Scientist: The site on PqqD, the coenzyme PQQ synthesis protein D of Paenibacillus, mixes greasy helical surface with acidic side chains and an exposed strand edge. How does a nanobody cover the nonpolar parts while satisfying the polar groups it takes out of water?

The target sequence is: MASYIHKEKFEVLELDGESVILNADAFMVTTLNEVGSFCWSLLHEPCTIRQMIQTVQTHYAVEDESIEQDIEQFVTHLMDCGLIRHAS

The starting nanobody is: EVQLVESGGGLVQPGGSLRLSCAASGGTSSRLYMGWFRQAPGKEREFVAAILSTFDAMAYADSVKGRFTISADNSKNTAYLQMNSLKPEDTAVYYCAKGTRSDWDDWGQGTLVTVSS

In silico complex, binder last:
Amino acid sequence: MASYIHKEKFEVLELDGESVILNADAFMVTTLNEVGSFCWSLLHEPCTIRQMIQTVQTHYAVEDESIEQDIEQFVTHLMDCGLIRHAS
Amino acid sequence: EVQLVESGGGLVQPGGSLRLSCAASGGTSSRLYMGWFRQAPGKEREFVAAILSTFDAMAYADSVKGRFTISADNSKNTAYLQMNSLKPEDTAVYYCAKGTRSDWDDWGQGTLVTVSS
């Protein structure tokens, strides 16, 4: 239903599949592990939580139902950090 | 109802270290989305650090990055804030908060950290 996208073009440093995202305007630094970095990369374009879940399940060949809640919490975290916004 | 209990605050000299703990009880979540905030006298509450234990997603204010480390122990429903190289500017009441789908819904009562010689 609701779609999400990167709030703006952030400076991102990658190392060993993990990411460090610099939000200079908010004076914050966010780090993500490999799975978090993958999910973050999907948000270059408008993406719903349902689409993220399907993409993660396909990419990692997982059927665990808990991934839905994990992704919802991840999106909430990114919103709280000022890194993503609702796509209109 | 979720209850959050901070501990570990105290008086420490500049350059010293403290470890704050925030134990969560109640609720039904098996995953930790926890944050630390601080408020110095006469100032607005400010963000310090947050962790979503899923994906090891961590965020830090620039002023503490490299000195503070947030971590979580899901089996104990506890988040930790390791504070190293403490400065007088870190003096504040530190609050933990637990996040949900909408924002930071639950808050502790705070633990005082004083950095002074």

Colleague: The structures and binding effects here all come from prediction, and none from measurement. Numbering runs sequentially along each chain, with no antibody scheme. At the start, the binder's CDR2 lies against the target's helices, while binder M58, Y60 and D62 pair their backbones with target T31, V29 and F27. Each trial alters the template, meaning the best design so far.

Scientist: What happens with binder A57→N in CDR2 and D103→S in CDR3?

Colleague: Predicted affinity decreases. A57 rests against target F74, while D103 has no stable partner, and the variant cannot be placed reliably. A polar amide may suit that aromatic surface poorly, but the two replacements cannot be separated.

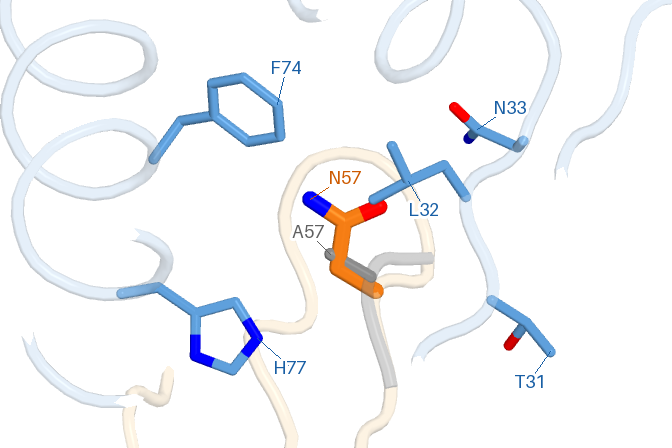
A57→N near target T31, L32, N33, F74 and H77, with the old side chain gray, the new one orange and target residues blue. Only one of the repeated predictions is pictured each time, with dashes for its possible hydrogen bonds; a bond that most other predictions lack is treated as absent in the text.

Scientist: And D56→L, in CDR2?

Colleague: It ranks lower. Binder D56 lies against target N33, and with leucine the model finds no dependable binding mode. Aspartate may suit this polar neighbor better or help shape the loop.

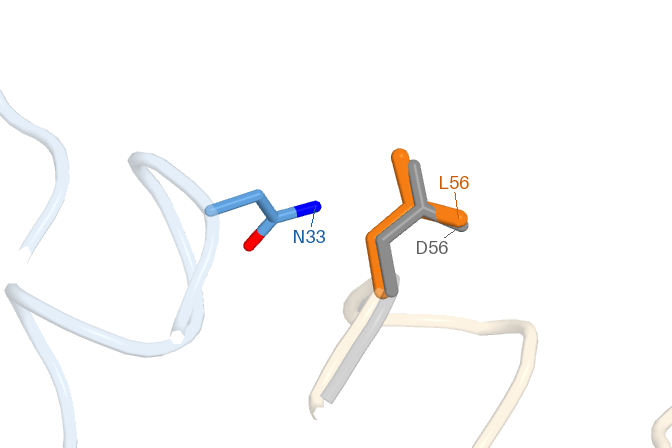
D56→L beside target N33.

Scientist: What about G99→R in CDR3?

Colleague: Predicted affinity rises. Glycine makes no lasting contact, whereas arginine reaches target T76 and forms a salt bridge with D80. Binder Y33 also gains contact with T76. Pairing a long, positive side chain with that acid is the likely benefit, and R99 enters the template.

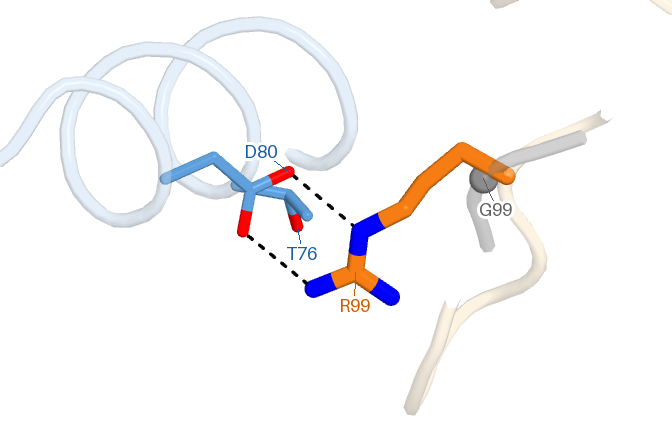
G99→R with target T76 and D80.

Scientist: Suppose L52→P and D56→N in CDR2 come together with R99→Y.

Colleague: The calculation strongly disfavors them. In the template, L52 covers target Q73, F74 and H77, D56 meets N33, and R99 pairs with D80. The variant has no trustworthy placement. Proline restricts the backbone and tyrosine removes the positive charge, but no single cause can be assigned.

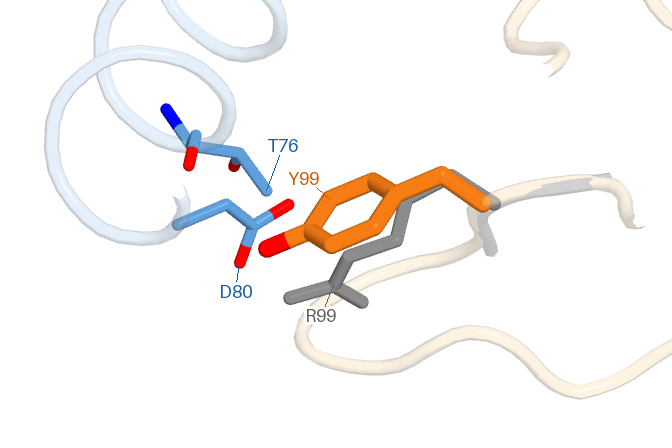
R99→Y near target T76 and D80, with the variant laid onto the template's pose.

Scientist: How do Y33→N in CDR1 and T54→N in CDR2 fare?

Colleague: Predicted affinity falls sharply. Binder Y33 lies against target T76 and H77 and hydrogen-bonds to H77 and D80, while the shorter asparagine only grazes Q73. At binder position 54, asparagine keeps the hydrogen bond to target D70 but loses threonine's close fit. The missing ring looks like the larger loss, though that is an inference from a paired change.

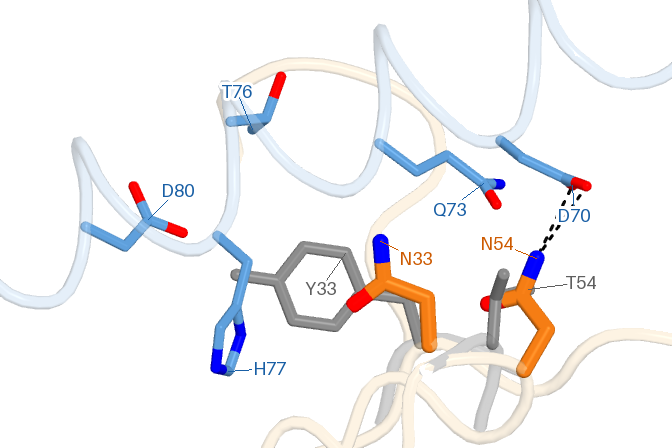
Y33→N and T54→N with target D70, Q73, T76, H77 and D80.

Scientist: What about Y33→Q with F55→Y in CDR2?

Colleague: That variant is much less likely to bind, by the model, and its position is uncertain. Besides Y33, it alters F55, which nestles among target V35, G36, D70, I71 and F74 while its backbone hydrogen-bonds to N33. Glutamine lacks a broad ring, and tyrosine's hydroxyl may crowd a largely nonpolar pocket. Either could be responsible.

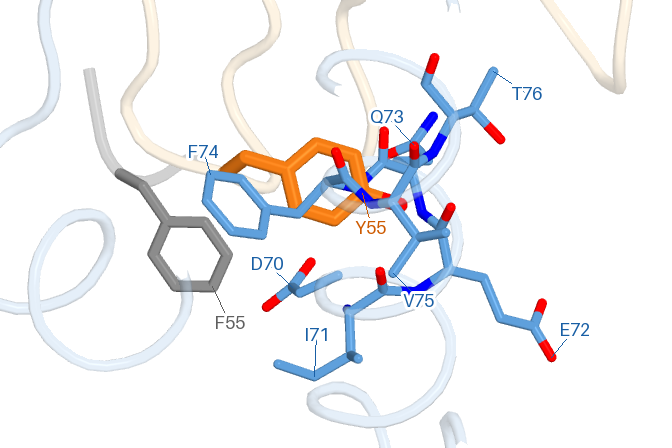
F55→Y near target D70 through T76, with the variant laid onto the template's pose.

Scientist: What does A59→G do, at the end of CDR2?

Colleague: It ranks far lower. Binder A59 only brushes target M28, V29, T30, H77 and C81, yet with glycine no reliable complex emerges. Such light contacts hardly explain the drop. Glycine may loosen the backbone between binder residues 58 and 60, which both pair with the target strand.

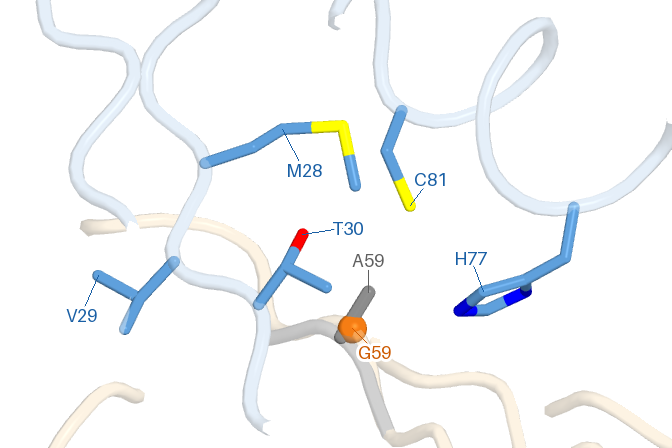
A59→G with target M28, V29, T30, H77 and C81.

Scientist: And A57→Q together with W104→N in CDR3?

Colleague: Predicted affinity decreases greatly. The replacements affect alanine's contact with target F74 and tryptophan's marginal one with D80, and the model cannot settle on an arrangement. Glutamine may be too large there, or losing tryptophan may disturb CDR3.

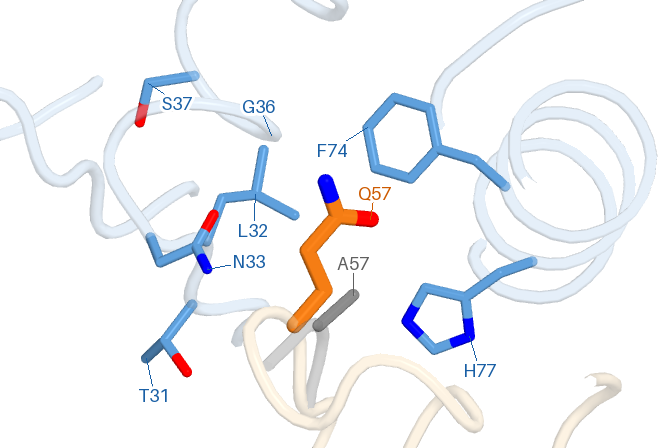
A57→Q near target T31, L32, N33, G36, S37, F74 and H77, with the variant laid onto the template's pose.

Scientist: How about A59→I?

Colleague: This is heavily disfavored by the calculation, again with no dependable complex. Isoleucine puts a branched side chain where alanine just fits between the target strand and H77 and C81. Taken with glycine, it suggests a position that wants a small side chain without added flexibility.

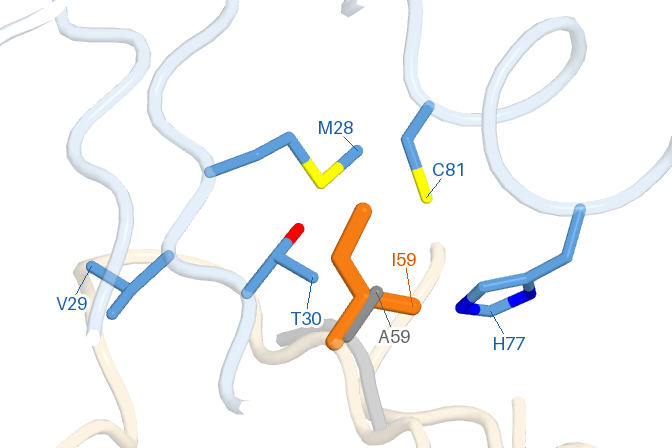
A59→I with target M28, V29, T30, H77 and C81.

Scientist: What comes of F55→N alone?

Colleague: Predicted affinity drops steeply, and the binder has no clear placement. Asparagine could in principle keep the backbone hydrogen bonds to target N33, but it cannot fill the space among V35, G36, I71 and F74. That points to the phenyl ring as an anchor.

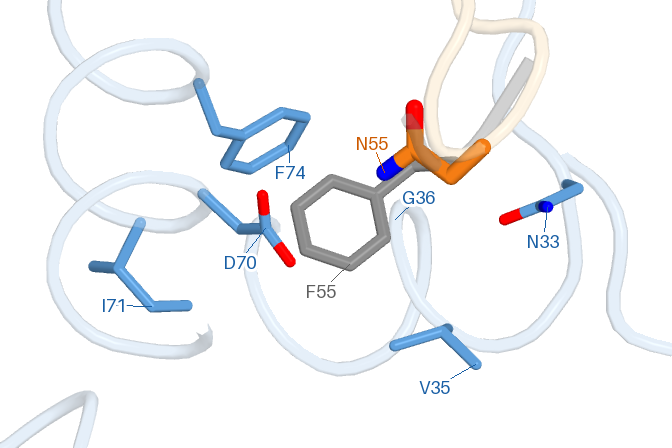
F55→N near target N33, V35, G36, D70, I71 and F74, with the variant laid onto the template's pose.

Scientist: Next is R101→S in CDR3.

Colleague: Predicted affinity increases. Arginine forms a salt bridge with target E72, while serine has no persistent contact, so the contacts do not explain the gain. An exposed salt bridge may repay little of the cost of dehydrating and ordering a long side chain. S101 joins the template.

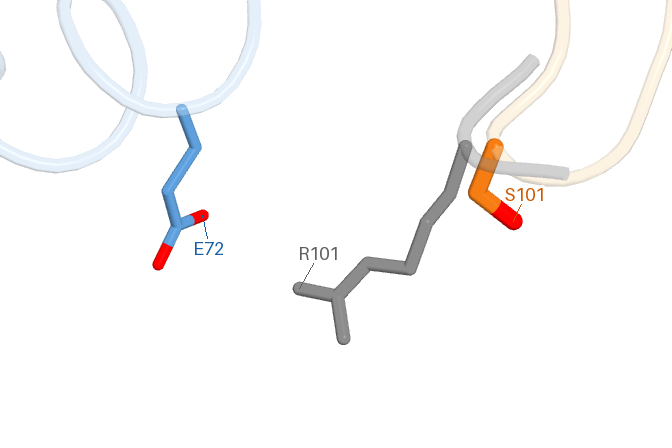
R101→S near target E72.

Scientist: And R31→K in CDR1?

Colleague: The ranking is essentially unchanged. Lysine keeps the salt bridge to target D70 and also lies against that residue, so either positive side chain appears to serve. The template retains R31.

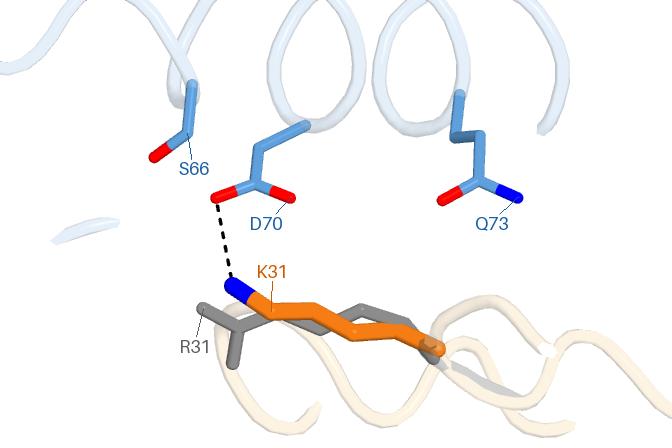
R31→K with target S66, D70 and Q73.

Scientist: What does R99→Y do by itself?

Colleague: It ranks much lower. Tyrosine touches target T76 and D80 but cannot reproduce the salt bridge. Binder Y33 also loses contact with T76, although F55 gains one with I67. Since both glycine and tyrosine trail arginine, charge pairing with D80 seems to matter more than simply covering it.

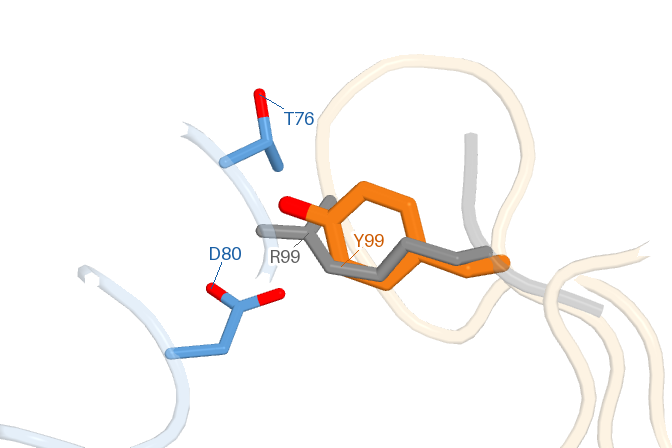
R99→Y with target T76 and D80.

Scientist: Consider M58→K in CDR2 with W104→Y.

Colleague: The pair is favored by the calculation. Lysine preserves the backbone hydrogen bond to target T31, and tyrosine, like tryptophan, only skims D80. Elsewhere, binder F55 gains contact with target C39, while binder Y33 reaches Q73 and shifts its hydrogen bond from the H77 side chain to its backbone. The interface may seat a little differently, but neither replacement can take the credit alone. Both pass into the template.

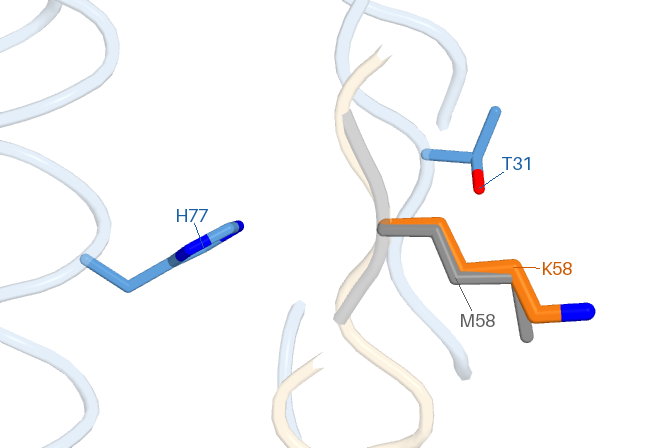
M58→K with target T31 and H77.

Scientist: What about D56→S and A59→Y?

Colleague: Predicted affinity falls a long way, and no convincing complex remains. D56 normally meets target N33, and A59 sits close to the strand. A bulky tyrosine fits the crowding explanation offered for isoleucine, though losing the aspartate may contribute too.

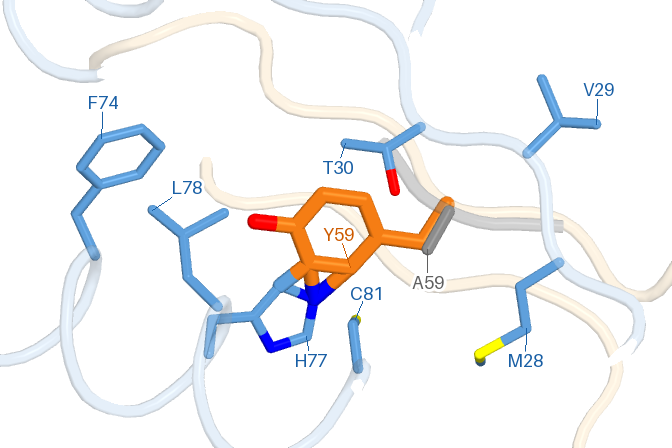
A59→Y with target M28, V29, T30, F74, H77, L78 and C81.

Scientist: And T54→S with S102→D in CDR3?

Colleague: This is less likely to bind, by the model. Serine stays against target D70 but loses threonine's hydrogen bond, and neither residue at binder position 102 holds a contact. Binder Y33 loses Q73 and regains its hydrogen bond to the H77 side chain, while F55 trades C39 for I67. The lost bond to D70 could matter, as could adding negative charge near an acidic target.

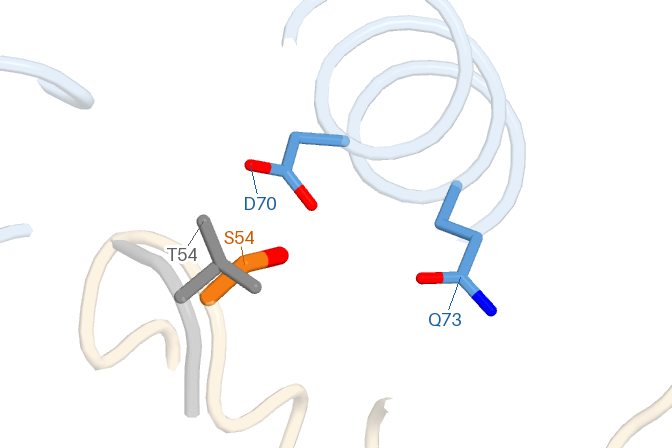
T54→S with target D70 and Q73.

Scientist: What if T54→S comes with L32→I in CDR1 and D103→G?

Colleague: That combination ranks higher and becomes the template. Serine again touches target D70 without the hydrogen bond, so that bond appears dispensable in this setting. Binder positions 32 and 103 have no regular contact before or after, but F55 adds target I67 while keeping C39. Removing an acid or adjusting the loops might help, though no replacement is isolated.

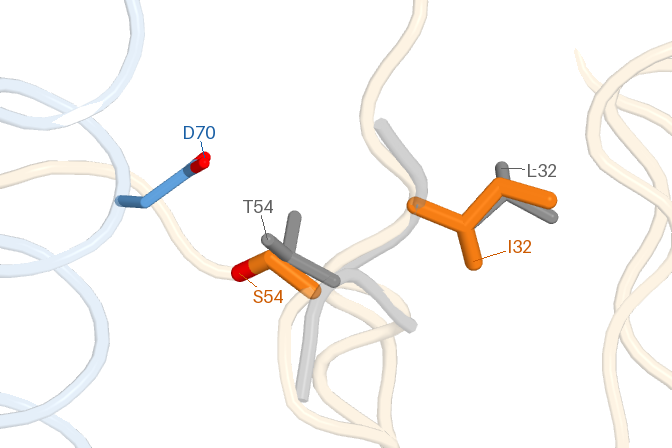
T54→S and L32→I, with target D70.

Scientist: How does CDR2 respond to S54→I, F55→V and A57→F?

Colleague: Predicted affinity decreases sharply, and the model cannot place the variant with any certainty. Isoleucine brings hydrocarbon to target D70, valine shrinks the side chain that fills the pocket, and phenylalanine adds bulk against F74. All are plausible costs, and their shares are unknown.

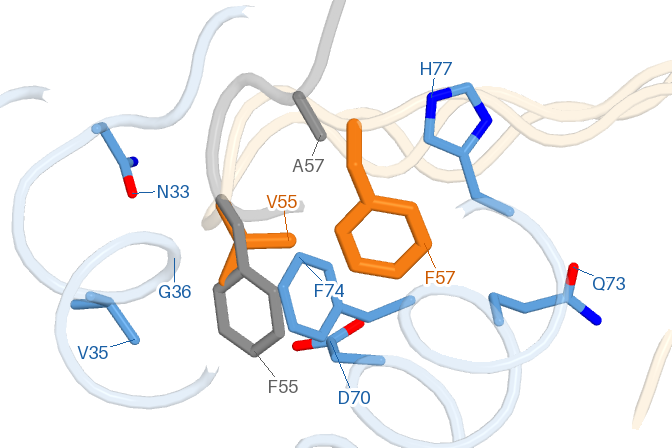
F55→V and A57→F with target N33, V35, G36, D70, Q73, F74 and H77.

Scientist: Which design comes out best overall?

Colleague: The one carrying L32→I, T54→S, M58→K, G99→R, R101→S, D103→G and W104→Y. It ranks far above the start, and its interface is predicted with confidence.

Its sequence is: EVQLVESGGGLVQPGGSLRLSCAASGGTSSRIYMGWFRQAPGKEREFVAAILSSFDAKAYADSVKGRFTISADNSKNTAYLQMNSLKPEDTAVYYCAKRTSSGYDDWGQGTLVTVSS

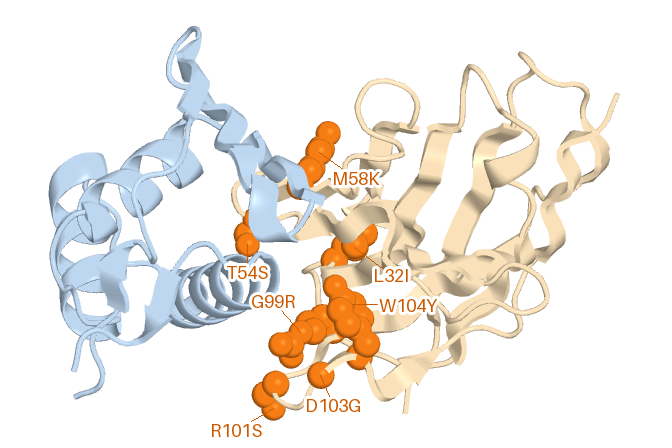
The whole final complex, with the target pale blue, the binder pale orange and side chains that differ from the start as orange spheres.

Scientist: So what does this target want from a binder?

Colleague: The predictions favor a phenyl ring at binder position 55, set among target V35, G36, C39, I67, I71 and F74, with L52 and a small A57 also covering F74. They favor tyrosine at binder position 33 along target Q73, T76 and H77, arginine at 99 facing D80, and arginine or lysine at 31 facing D70. Binder residues 58, 60 and 62 pair through their backbones with the target strand, with framework F47 against M28 and K65 against V29. Within this arrangement, the model prefers alanine at 59 and keeps aspartate at 56.

It disfavors a small polar residue at 55, glycine or bulk at 59, leucine at 56 and tyrosine at 99. Replacing Y33 or enlarging A57 also looks risky, though only combined replacements support that. Not every acid needs a partner, since predicted affinity rises when the arginine facing target E72 gives way to serine.